# Changing an antibody Fv against EPIC1

Our target is the cystatin-like cysteine protease inhibitor EPIC1, from Phytophthora.

Target sequence: MTFLRPILALLAATALVTTSAQVDGGYSKKEVTPEDMELLQKAQSNVSAYNSDVTSRICYLKVDSLETQVVSGENYKFHVSGCSVNSDNELGGCANQNCESSKYDIVIYSQSWTNTLEVTSITPVK

Starting Fv, with heavy (HC) and light (LC) chains each numbered sequentially: VH: EVQLVESGGGLVQPGGSLRLSCAASEFTLSDYYLSWVRQAPGKGLEWVSVIPDPEEIYYADSVKGRFTISRDSSKNTLYLQMNSLRAEDTAVYYCARMETFGSLEYWGQGTLVTVSS VL: DIQMTQPPSPLFASVGDRVTITCRASQSIGRHLAWYQQKPGKAPKLLIYKASSLQSGVPSRFSGSGSETEFTLTISSLQPDDFATYYCQQLASPPGTFGQGTKVEIK

Every structure and binding outcome here is a computed prediction, untested by experiment.

## HC Tyr33Phe + LC Gly30Asn + LC Leu91Ser

We begin with HC Tyr33, which hydrogen-bonds to the target's Ser112 backbone and rests against Trp113, Thr114 and Asn115. LC Gly30 has no steady partner, and LC Leu91 makes a backbone hydrogen bond to Gln111.

This variant is expected to bind about as well as the start, which we keep. Phe33 retains the packing but lacks the hydroxyl and its bond, while Asn30 finds no partner. Ser91 keeps the backbone bond and, along with HC Val50, gains contact with Trp113. Gains and losses may cancel.

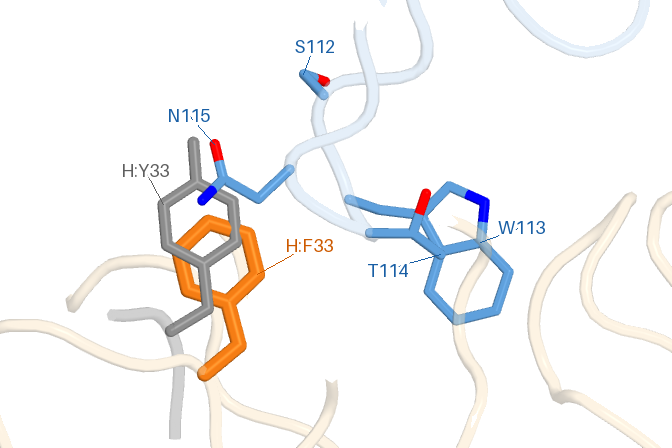
HC Tyr33Phe beside target Ser112 to Asn115, with the old side chain gray, the new one orange and the target blue. Dashes in these pictures mark polar contacts in a single prediction; the description keeps to bonds found in a majority of the models.

## HC Gly102Ser + LC Ala92Phe + LC Gly96Asn

HC Gly102 grazes the target's Thr114 and Thr116, LC Ala92 bonds through its backbone to Gln111, and LC Gly96 brushes Trp113.

We expect a much weaker binder than the start, and no reliable pose emerges. All three changes enlarge small residues, so crowding is plausible, though we cannot say where.

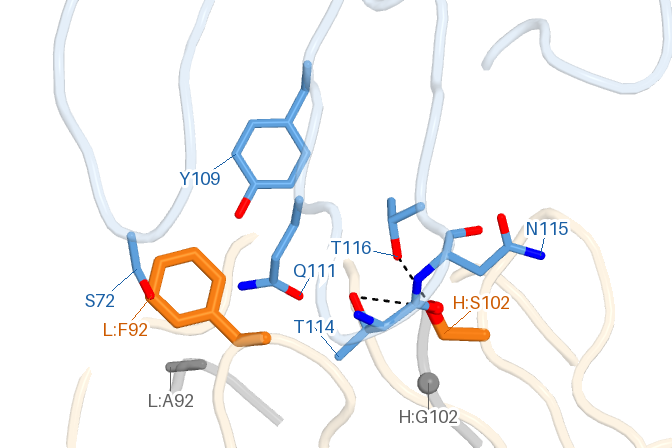
LC Ala92Phe and HC Gly102Ser near target Tyr109, Gln111, Thr114 and Thr116.

## HC Tyr33Phe + LC Ser93Tyr

Now HC Tyr33, lying along target Ser112 to Asn115, changes together with LC Ser93, which just reaches Trp113.

Predicted binding is essentially unchanged, so the start stays. Tyr93 settles against Ser72, but both Phe33 and HC Glu56 are left without their hydrogen bonds to Ser112. The new packing may only offset that loss.

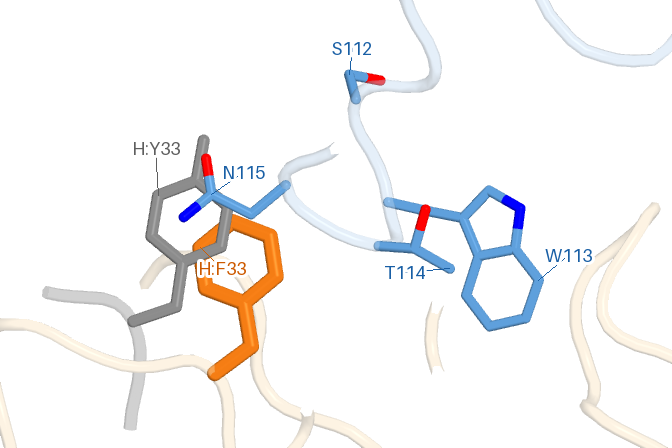
HC Tyr33Phe with target Ser112, Trp113, Thr114 and Asn115.

## HC Glu99Asp + LC Pro94Phe

HC Glu99 has only slight contact with target Thr114, whereas LC Pro94 sits against Trp113.

The pair is expected to make a far weaker binder than the start, with no dependable placement. Replacing proline could loosen the loop and crowd Trp113, although the shorter acid may also matter.

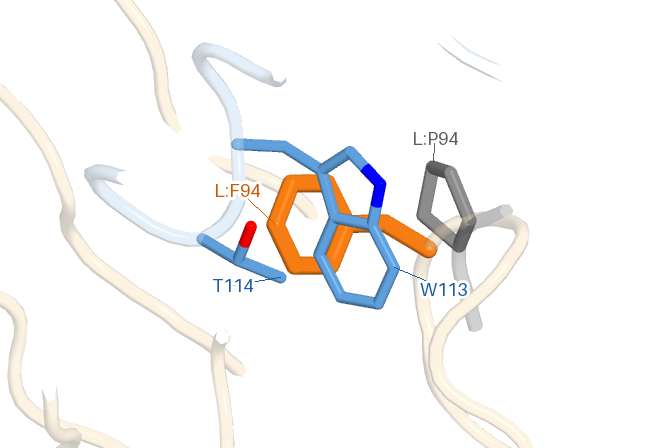
LC Pro94Phe overlaid beside target Trp113 and Thr114.

## HC Phe101Leu + LC His32Leu + LC Ser93Ile

HC Phe101 covers the target's Thr116 and Glu118, with a backbone hydrogen bond to Thr116. LC His32 packs against Tyr109 and hydrogen-bonds to it; LC Ser93 skims Trp113.

Again the prediction is a much weaker binder than the start, with an uncertain pose. Leucine offers neither a flat ring nor a polar group, which may be costly on these target strands.

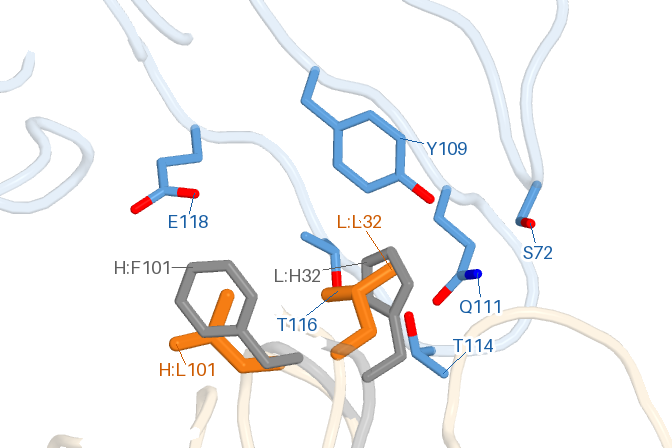
HC Phe101Leu and LC His32Leu near target Tyr109, Gln111, Thr116 and Glu118.

## HC Phe101Asn + LC Ser93Arg

Here we replace the HC Phe101 ring over target Thr116 and Glu118, and also LC Ser93 at the edge of Trp113.

Expected binding falls far below the start, and the complex is unresolved. Small, polar asparagine probably cannot cover the same surface, but arginine could share the blame.

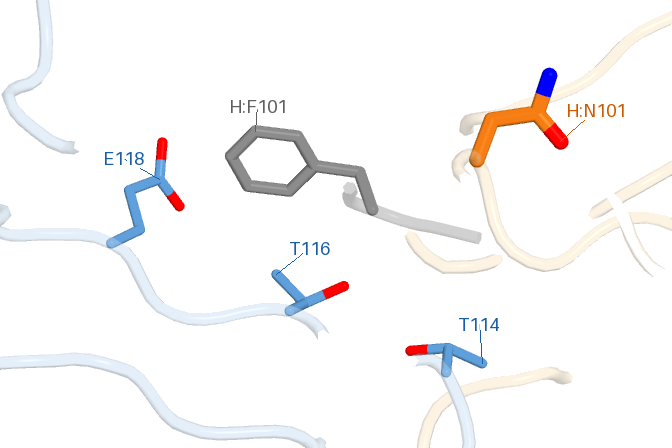
HC Phe101Asn with target Thr114, Thr116 and Glu118.

## HC Tyr33His + HC Phe101Leu

Both changes involve aromatic contacts: HC Tyr33 on the target's Trp113 loop, and HC Phe101 on Thr116 and Glu118.

This too is expected to be a far weaker binder than the start, without a trustworthy pose. Each replacement is smaller, so lost packing is a reasonable guess.

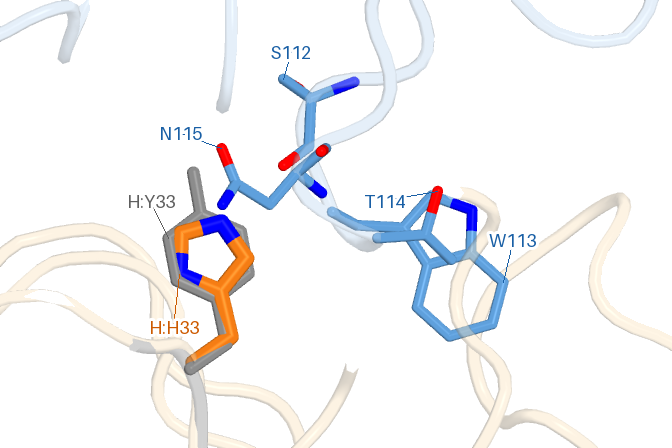
HC Tyr33His overlaid beside target Ser112 to Asn115.

## HC Glu56Thr + HC Phe101Trp + LC Ala92Gly

HC Glu56 hydrogen-bonds to target Ser112, HC Phe101 lies over Thr116 and Glu118, and the LC Ala92 backbone bonds to Gln111.

The variant is expected to be a stronger binder and becomes the best design so far. Trp101 keeps the old contacts and reaches Tyr109, and both it and HC Gly102 form backbone-to-backbone bonds with Thr114. Gly92 retains its bond, LC His32 now packs against Gln111, and Thr56 loses steady contact. The broader ring is an attractive explanation, but three changes arrive together.

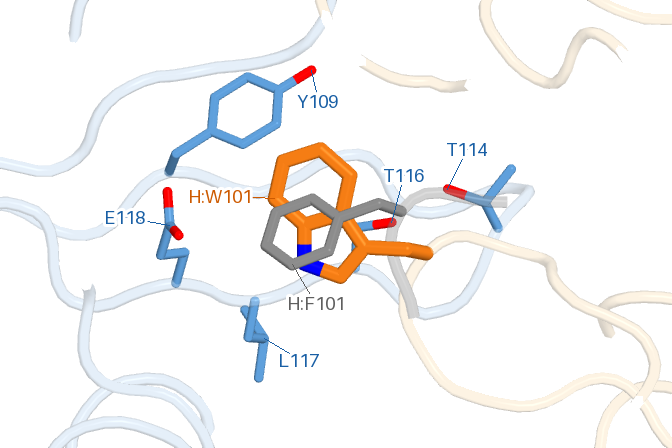
HC Phe101Trp with target Tyr109, Thr114, Thr116 and Glu118.

## HC Thr100Pro + LC Leu91Ser

In this new background, HC Thr100 lightly touches target Thr114, Asn115 and Thr116, while LC Leu91 leans on Thr114.

The prediction is a stronger binder than the best design so far, so we carry both changes forward. Pro100 stays peripheral, Ser91 packs against Trp113, and the backbone-to-backbone bonds to Thr114 disappear. These contacts do not readily explain the gain; perhaps proline stiffens the loop carrying Trp101.

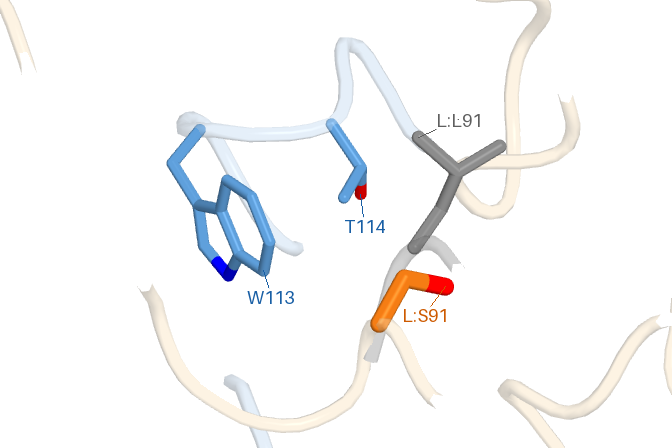
LC Leu91Ser beside target Trp113 and Thr114.

## LC Gly92Thr + LC Ser93Arg

LC Gly92 holds target Gln111 through its backbone, and neighbouring LC Ser93 grazes Trp113.

We expect a much weaker binder than the best design so far. Yet Thr92 keeps the Gln111 bond and adds bonds to Ser72 and Trp113, and LC Ser91 also bonds to Trp113. Arg93 merely brushes Ser72 and Trp113. The contacts leave the drop unexplained, reminding us that extra hydrogen bonds guarantee nothing.

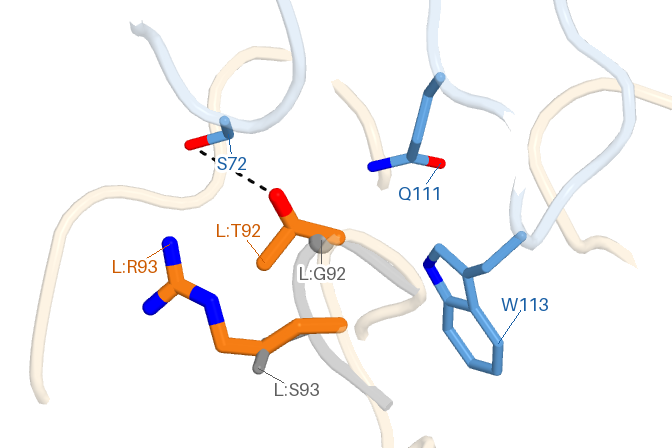
LC Gly92Thr and LC Ser93Arg near target Ser72, Gln111 and Trp113.

## HC Tyr33Trp + HC Met98Phe + HC Pro100Phe

HC Tyr33 lines target Ser112 to Asn115, HC Met98 packs against Thr114, and HC Pro100 skirts Thr114 to Thr116.

A far weaker binder than the best design so far is predicted, with no clear pose. Three bulkier residues may overfill the space around the target loop.

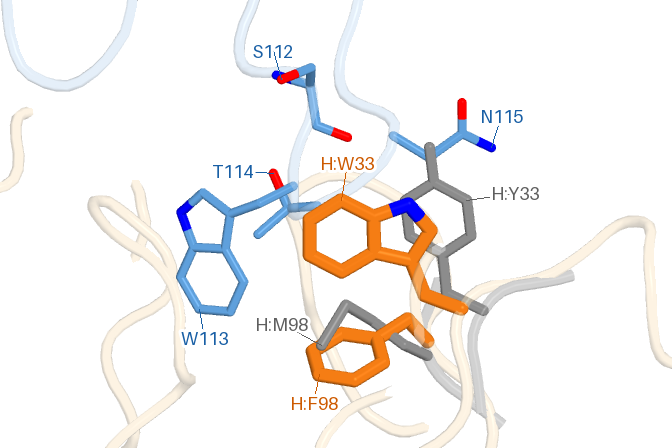
HC Tyr33Trp and HC Met98Phe overlaid beside target Ser112 to Asn115.

## HC Trp101His + LC Ser91Leu

HC Trp101 spans the target's Tyr109, Thr116 and Glu118, and LC Ser91 sits against Trp113.

Predicted binding is much weaker than for the best design so far, and the placement becomes unreliable. Leu91 was compatible with Trp101 earlier, so suspicion falls mainly on histidine, whose small polar ring may cover too little.

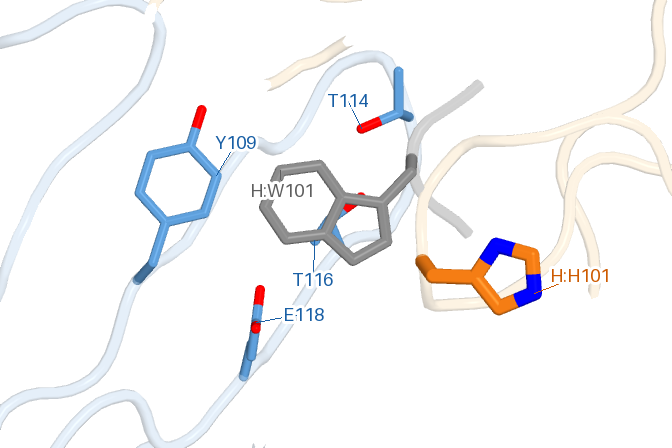
HC Trp101His with target Tyr109, Thr114, Thr116 and Glu118.

## HC Tyr58Arg + LC Gly92Glu

HC Tyr58 packs against target Trp113, and LC Gly92 supplies a backbone bond to Gln111.

Against the best design so far, this is expected to be a far weaker binder, with no convincing pose. Losing an aromatic partner for Trp113 could hurt, as could forcing a charged side chain into glycine's place.

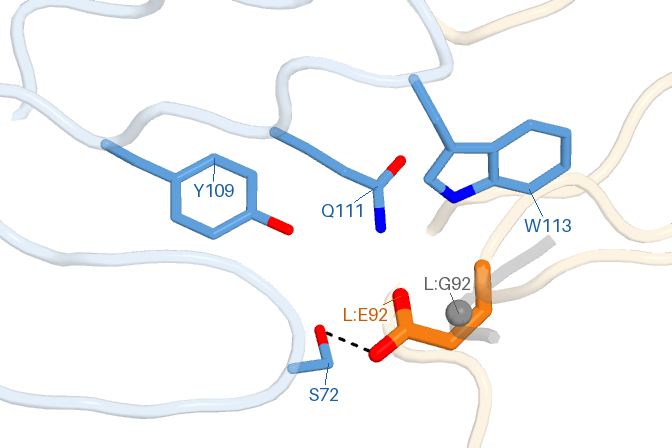
LC Gly92Glu near target Ser72, Tyr109, Gln111 and Trp113.

## HC Tyr58Met + HC Gly102Arg

We return to HC Tyr58 on target Trp113, now paired with HC Gly102, which just touches Thr114.

The variant is expected to bind much more weakly than the best design so far and cannot be placed reliably. Methionine may substitute poorly for the ring, or arginine may find no room next to Trp101.

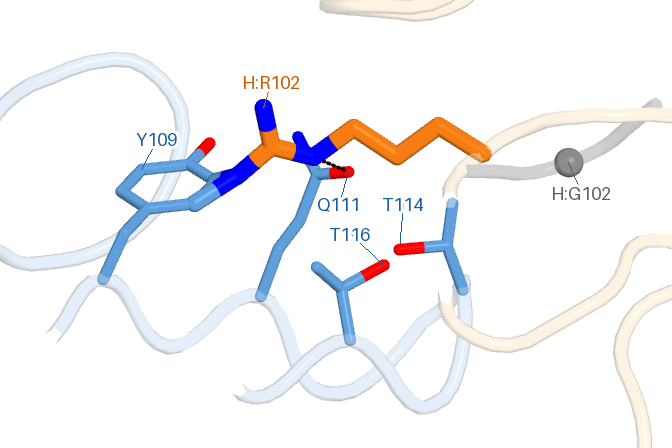
HC Gly102Arg near target Tyr109, Gln111, Thr114 and Thr116.

## LC Gly30Asn + LC Ser93Tyr

Both residues are marginal contacts: LC Gly30 with target Ser72, and LC Ser93 with Trp113.

Together the changes give an expected stronger binder, which takes over as the best design so far. Tyr93 packs against Ser72, while Asn30 only grazes Ser72 and Tyr109, making the ring the likelier contributor. Each change appeared earlier in a neutral variant containing HC Tyr33Phe, so context probably matters.

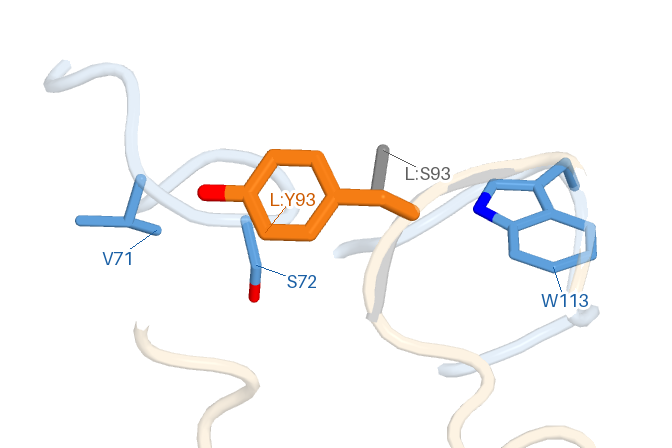
LC Ser93Tyr overlaid beside target Val71, Ser72 and Trp113.

## HC Trp101Phe + LC Tyr93Met

HC Trp101 covers target Tyr109, Thr116 and Glu118, and its backbone now bonds to Thr114 again as well as Thr116. LC Tyr93 rests on Ser72.

We expect a much weaker binder than the best design so far. Phe101 loses Tyr109 and the Thr114 bond, and Met93 only skims Ser72 and Trp113. LC Ser91 gains a backbone bond to Gln111, but LC His32 lets go of that residue and HC Pro52 leaves Trp113. The large rings seem to support contacts beyond their own.

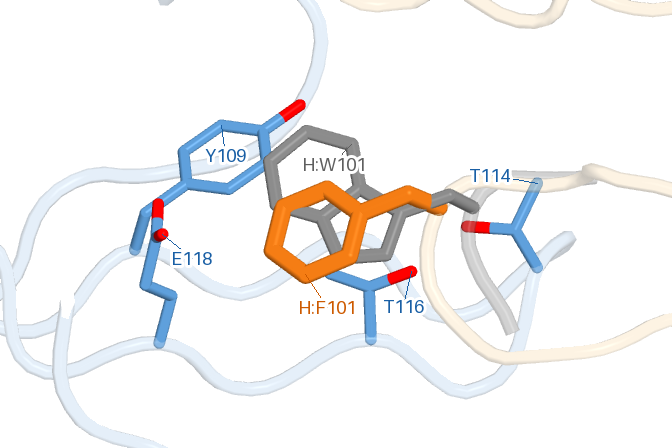
HC Trp101Phe with target Tyr109, Thr114, Thr116 and Glu118.

## What the predictions favor for EPIC1

The best design overall carries HC Glu56Thr + HC Thr100Pro + HC Phe101Trp + LC Gly30Asn + LC Leu91Ser + LC Ala92Gly + LC Ser93Tyr. It is expected to be a far stronger binder than the start, although its modelled interface is only moderately certain.

Final sequence: VH: EVQLVESGGGLVQPGGSLRLSCAASEFTLSDYYLSWVRQAPGKGLEWVSVIPDPETIYYADSVKGRFTISRDSSKNTLYLQMNSLRAEDTAVYYCARMEPWGSLEYWGQGTLVTVSS VL: DIQMTQPPSPLFASVGDRVTITCRASQSINRHLAWYQQKPGKAPKLLIYKASSLQSGVPSRFSGSGSETEFTLTISSLQPDDFATYYCQQSGYPPGTFGQGTKVEIK

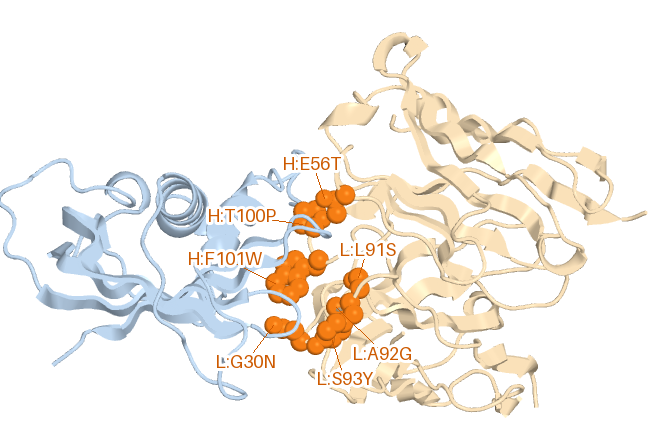
The whole final complex, with the target pale blue, the binder pale orange and side chains that differ from the start as orange spheres.

The predictions favor enclosing the target's Trp113 with rings and nonpolar groups: HC Tyr33, Val50, Pro52, Tyr58 and Met98, plus LC Pro94, with a small serine at LC 91. Across target Tyr109, Thr116 and Glu118, they favor a broad tryptophan at HC 101, and beside Ser72, a tyrosine at LC 93.

Polar contacts complete the site. LC His32 hydrogen-bonds to the target's Tyr109 and Gln111, the LC Gly92 backbone also holds Gln111, and LC Arg31 and Lys50 form salt bridges with Glu118.

The predictions argue against shrinking HC 101, removing the HC Tyr58 ring, enlarging LC 92 or HC 102, placing arginine at LC 93, or piling bulk around Thr114. Since every change is tested in company, these preferences remain inferences.